A lone phenylalanine marks this site on a bacterial cytoplasmic protein, sitting on a strand that presents mixed greasy and polar side chains beside a helix. The binder is an antibody Fv. Every structure and binding effect described here is predicted by computation, and none is measured.

Target sequence: MIVGVARAELSLPGARGLKDKRRLVKSLVERAQHRFRVSAAEIDHHDTWRRAAVGFACVSTSTRHAHEILSEIAGFVERQDEIVLMDFQVEIR

Starting design: VH: EVKLEESGGGLVQPGGSMKLSCVASGIKFNNHWMSWVRQSPEKGLEWVAEIKPRFLSYATHYAASVKGRFTISRDDSKSSVYLQMNNLRPEDTGIYYCTTGTFSLKLLKYWGQGTSLTVSS VL: DIVLTQSPASLAVSLGQRATISCRASESLKRKKLSLLNWFQQRPGQPPKLLIYAADNLQSGVPARFSGSGSGTDFSLNIHPMEEDDTAMYFCQQSRTDDITFGGGTKLEIK

HC and LC mark the binder's heavy and light chains, each numbered sequentially, and unmarked residues belong to the target. Each round is compared with the parent sequence, the best design so far.

## Round 1

Problem: What happens on changing HC phenylalanine 55 to leucine and HC leucine 107 to serine?

Solution: Computed binding goes down. HC Phe55, in CDR-H2, spans helix residues His67 and Ser71 and strand residues Phe88 and Val90. Leucine reaches Leu70 but loses His67, while HC Ser107, in CDR-H3, gives up the contact with Met86. Either loss could matter, and the parent sequence stays.

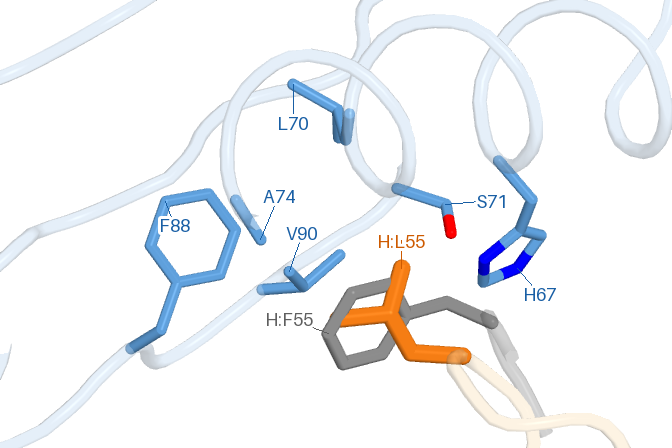
HC phenylalanine 55 to leucine near His67, Leu70 and Phe88, with the old side chain gray, the new one orange and target residues blue. Dashes in these pictures mark polar contacts in a single prediction; the text follows the consensus of the predictions, so the two can differ.

## Round 2

Problem: How do HC phenylalanine 55 to serine and HC serine 104 to arginine fare?

Solution: The pair is strongly disfavored by the calculation, and no reliable binding arrangement emerges. Serine is probably too small to replace the ring. Arginine may also crowd the spot where HC Ser104, in CDR-H3, touches Glu78 and hydrogen-bonds to the Leu85 backbone.

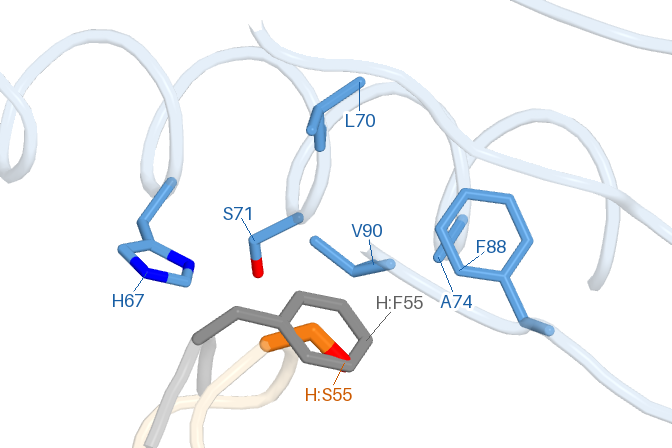
HC phenylalanine 55 to serine near His67, Ser71, Phe88 and Val90.

## Round 3

Problem: What follows from HC lysine 28 to leucine, HC phenylalanine 55 to valine and HC serine 104 to asparagine?

Solution: The modelled interface deteriorates sharply, and the binder shifts position. HC Leu28, in CDR-H1, takes over His67, Ser71 and Val90, leaving HC Val55 merely brushing Glu72 and Arg79. HC Asn104 keeps Glu78 but loses the Leu85 backbone bond.

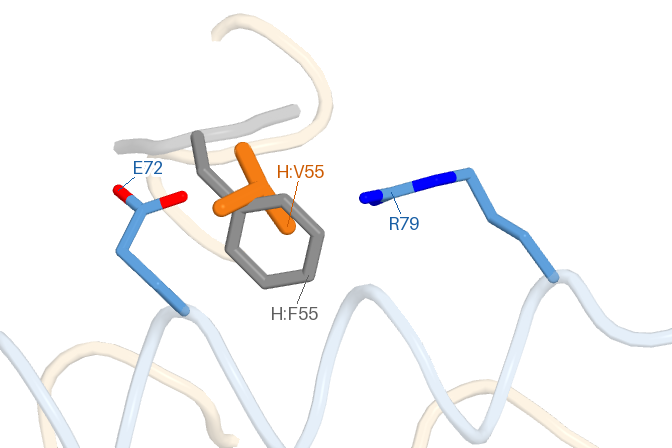
HC phenylalanine 55 to valine near Glu72 and Arg79, with the old binder laid onto the new pose.

## Round 4

Problem: What does HC phenylalanine 55 to aspartate do alone?

Solution: It is predicted to be severely damaging, and the binder finds no convincing placement. Here position 55 alone is responsible. A short, charged side chain presumably cannot replace a ring against nonpolar Phe88 and Val90.

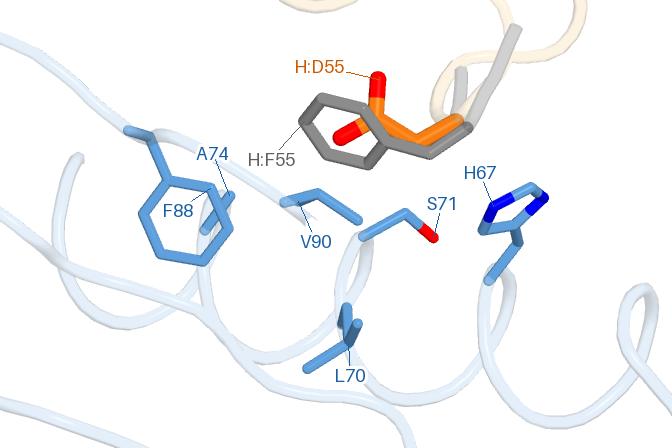
HC phenylalanine 55 to aspartate near Phe88 and Val90, with the variant laid onto the earlier design's pose.

## Round 5

Problem: What about HC phenylalanine 55 to asparagine with LC arginine 31 to serine?

Solution: Computed binding falls steeply, again without a dependable pose. LC Arg31, in CDR-L1, only grazes Glu78 in the parent sequence, so the lost ring is the likelier cause. Asparagine is neutral, but still small and polar.

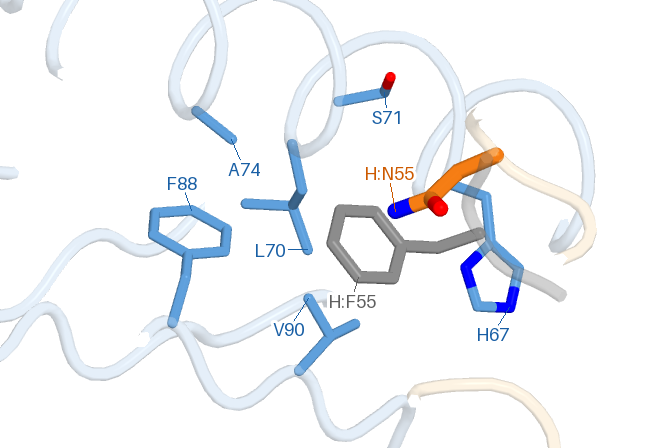
HC phenylalanine 55 to asparagine near His67, Phe88 and Val90.

## Round 6

Problem: How does the design respond to HC phenylalanine 55 to methionine and HC leucine 107 to serine?

Solution: The calculation heavily disfavors them. HC Met55 touches Ser71 and Phe88, and its backbone hydrogen-bonds to Ser71, but it misses His67 and Val90. HC Ser107 again loses Met86. Round 1 shares that serine and suffers less, suggesting that leucine fills position 55 better than flexible methionine. The starting design remains the parent sequence.

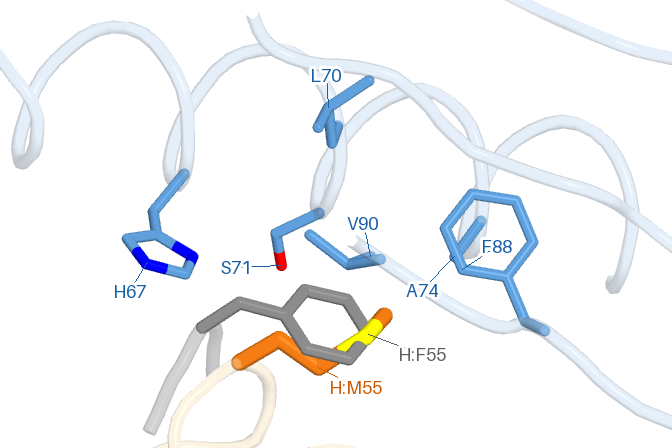
HC phenylalanine 55 to methionine near Ser71, Phe88 and Val90.

## Round 7

Problem: What comes of LC lysine 33 to leucine, LC leucine 34 to isoleucine and LC aspartate 56 to serine?

Solution: The modelled interface improves, and all three are carried forward. In CDR-L1, position 33 trades its Asp81 contact and Glu82 salt bridge for contact with Pro13, on a target loop. LC Ile34 keeps Val84 and also reaches Pro13. LC position 56, in CDR-L2, makes no lasting contact either way. Nonpolar packing may be worth more here than the salt bridge, though no substitution is tested alone.

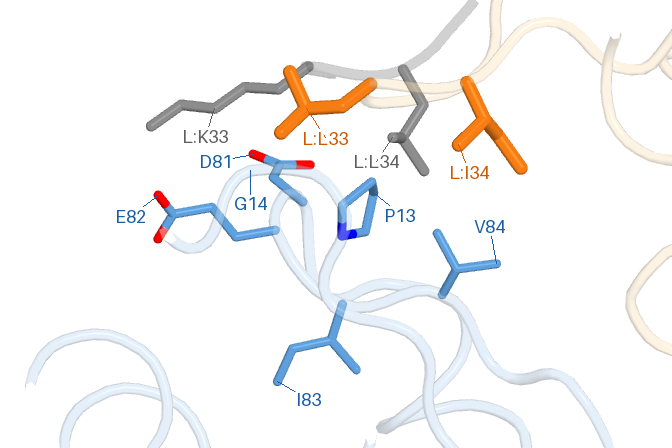
LC leucine 34 to isoleucine and LC lysine 33 to leucine near Pro13, Glu82 and Val84.

## Round 8

Problem: What is the effect of HC arginine 54 to glutamate and HC serine 104 to glycine?

Solution: Computed binding goes up, and both enter the parent sequence. HC Glu54, in CDR-H2, rests against His67 as arginine did. HC Gly104 gives up hydrogen bonds to Glu78 and the Leu85 backbone, while HC Phe103 regains contact with Ala74, lost in round 7. Glycine may let the loop settle, or glutamate may suit the histidine better; their effects are not separated.

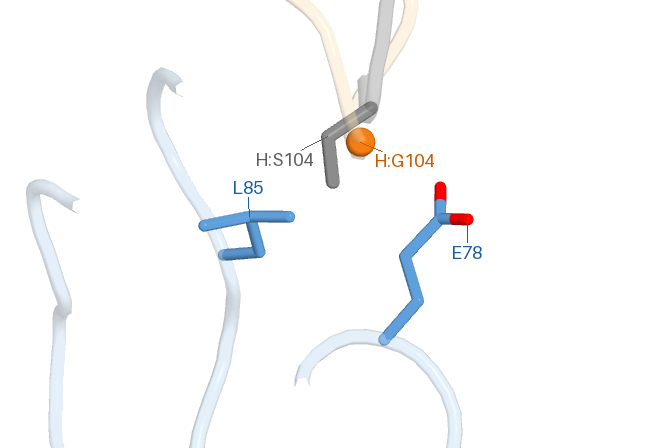
HC serine 104 to glycine near Glu78 and Leu85.

## Round 9

Problem: How do HC asparagine 31 to glutamine, HC leucine 107 to valine and LC leucine 33 to isoleucine perform?

Solution: Together they are predicted to be very damaging. In CDR-H1, the longer HC Gln31 keeps the bond to the Val90 backbone but loses Gln89, and HC Phe103 leaves Ala74. HC position 107 has no stable contact before or after. LC Ile33 lies against Pro13, where this parent's leucine only skims Gly14 and Glu82. These modest changes do not readily explain so large a drop.

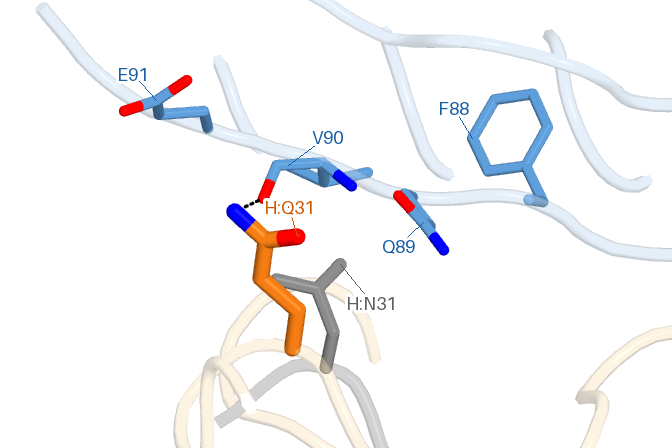
HC asparagine 31 to glutamine near Gln89 and Val90.

## Round 10

Problem: What results from HC threonine 102 to aspartate, HC leucine 107 to tyrosine and LC lysine 32 to glycine?

Solution: The set is disfavored by the calculation. HC Thr102, in CDR-H3, hydrogen-bonds to the Met86 backbone, whereas aspartate puts a negative charge beside Asp87. LC Gly32 loses lysine's bond to the Gln80 backbone and most of its contact with Asp81. Repulsion and lost anchoring plausibly outweigh the new contact of HC Tyr107 with Met86.

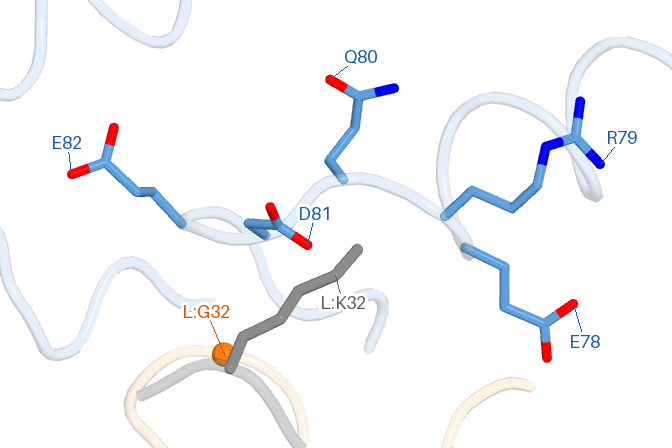
LC lysine 32 to glycine near Gln80 and Asp81.

## Round 11

Problem: What if two starting residues return, through HC glycine 104 to serine and LC isoleucine 34 to leucine?

Solution: Computed binding drops. HC Ser104 restores hydrogen bonds to Glu78 and the Leu85 backbone, and LC Leu34 touches Val84 just as isoleucine does. The contacts do not account for the decline, a reminder that extra hydrogen bonds need not improve a design.

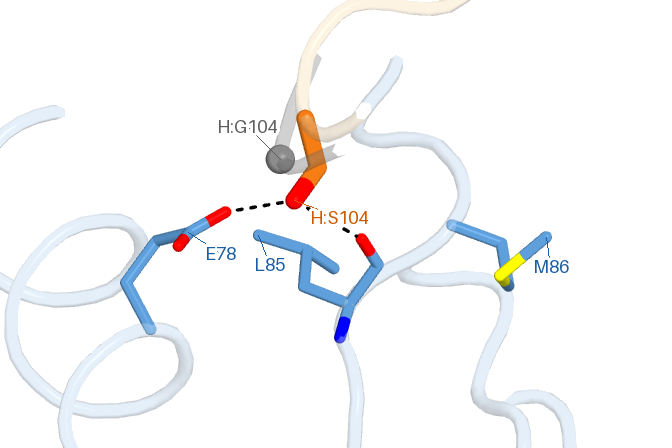
HC glycine 104 to serine near Glu78, Leu85 and Met86.

## Round 12

Problem: What does HC tyrosine 58 to phenylalanine do?

Solution: It is predicted to be tolerated, with essentially no change. Neither ring at this CDR-H2 position makes sustained contact with the target, so the hydroxyl seems unimportant. The parent sequence keeps tyrosine.

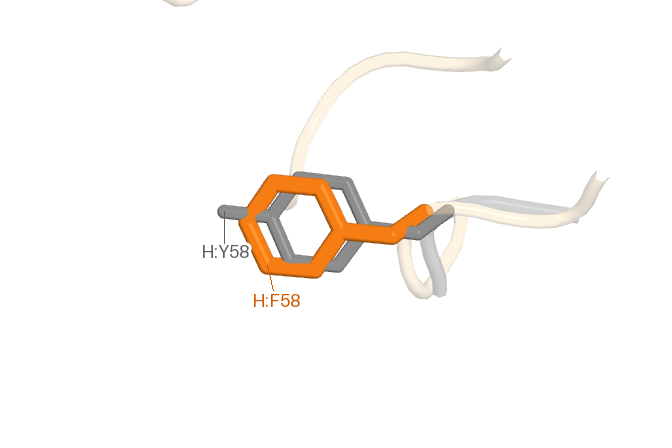
HC tyrosine 58 to phenylalanine, with no target residue close enough to draw.

## Round 13

Problem: How does HC asparagine 31 to tryptophan fare?

Solution: The modelled interface deteriorates greatly. Tryptophan keeps the contacts with Gln89 and Val90, including the bond to the Val90 backbone, and HC Phe103 even gains a backbone bond with Phe88. The contacts offer no explanation. Since glutamine also appears in a poor variant, this position may have little room for larger side chains.

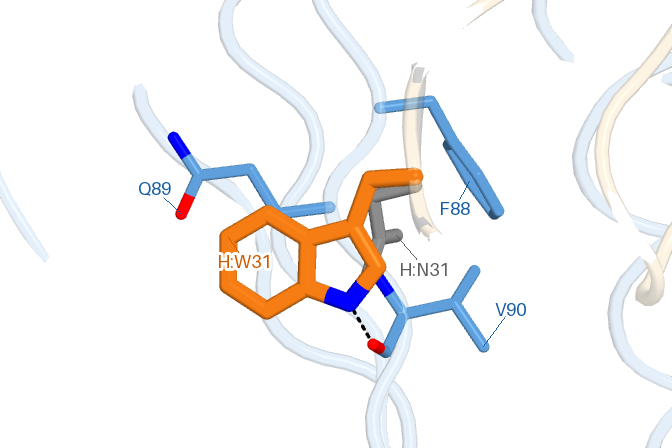
HC asparagine 31 to tryptophan near Phe88, Gln89 and Val90.

## Round 14

Problem: What happens with HC phenylalanine 103 to histidine?

Solution: This substitution is predicted to be advantageous and joins the parent sequence. In CDR-H3, phenylalanine lies against Ala74, Leu85 and Phe88. Histidine keeps only Phe88 among these, but hydrogen-bonds to Glu78 and pairs its backbone with that of Phe88. HC Leu105 also gains backbone bonds with Leu85 and Met86, although LC Tyr53 loses Met86. A polar ring apparently satisfies the helix glutamate while letting the loop align with the strand.

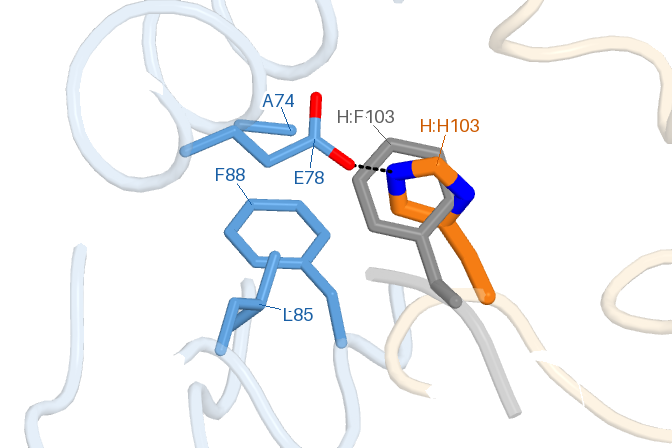
HC phenylalanine 103 to histidine near Ala74, Glu78, Leu85 and Phe88.

## Round 15

Problem: What follows from HC phenylalanine 55 to valine, HC glycine 104 to arginine and LC lysine 32 to arginine?

Solution: Computed binding plunges, and no trustworthy pose remains. Valine removes the ring spanning helix and strand, and arginine adds bulk where HC Gly104 skims Leu85, Met86 and Asp87. LC Arg32 keeps the charge but may not reproduce lysine's bonds to the backbones of Glu78, Gln80 and Ile83. Any of these could contribute.

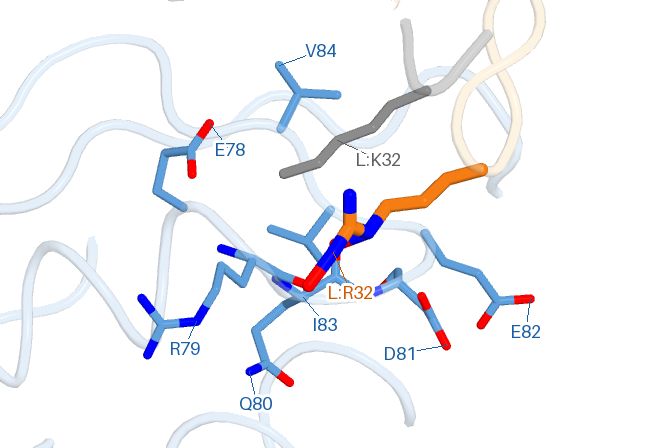
LC lysine 32 to arginine near Glu78, Gln80 and Ile83.

## What the target wants

The best design comes from round 14 and is predicted to bind far better than the start, with a confidently modelled interface. It carries HC Glu54, HC His103, HC Gly104, LC Leu33, LC Ile34 and LC Ser56.

Final design: VH: EVKLEESGGGLVQPGGSMKLSCVASGIKFNNHWMSWVRQSPEKGLEWVAEIKPEFLSYATHYAASVKGRFTISRDDSKSSVYLQMNNLRPEDTGIYYCTTGTHGLKLLKYWGQGTSLTVSS VL: DIVLTQSPASLAVSLGQRATISCRASESLKRKLISLLNWFQQRPGQPPKLLIYAASNLQSGVPARFSGSGSGTDFSLNIHPMEEDDTAMYFCQQSRTDDITFGGGTKLEIK

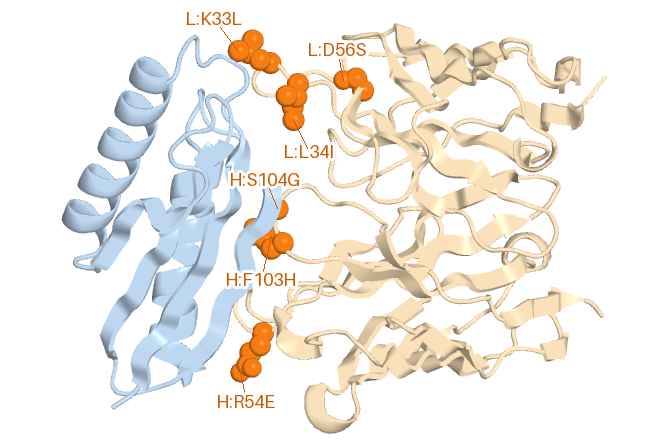
The final complex, with the target pale blue, the binder pale orange and side chains that differ from the start as orange spheres.

The predictions favor a large nonpolar ring at HC 55, bridging His67, Ser71, Phe88 and Val90. Every variant replacing this phenylalanine does worse, though only aspartate is tested alone. They also favor HC His103 bonding to Glu78, CDR-H3 backbone pairing with the strand, and compact HC Asn31 against the Val90 backbone.

With less certainty, because these positions change only alongside others, they favor HC Glu54 beside His67, HC Gly104, neutral HC Thr102 beside Asp87, LC Lys32 bonding to the backbone just past the helix, and aliphatic residues at LC 33 and 34 over Pro13 and Val84.

The calculations argue against small or polar residues at HC 55 and bulk at HC 31, and probably against large side chains at HC 104 or a negative charge next to Asp87.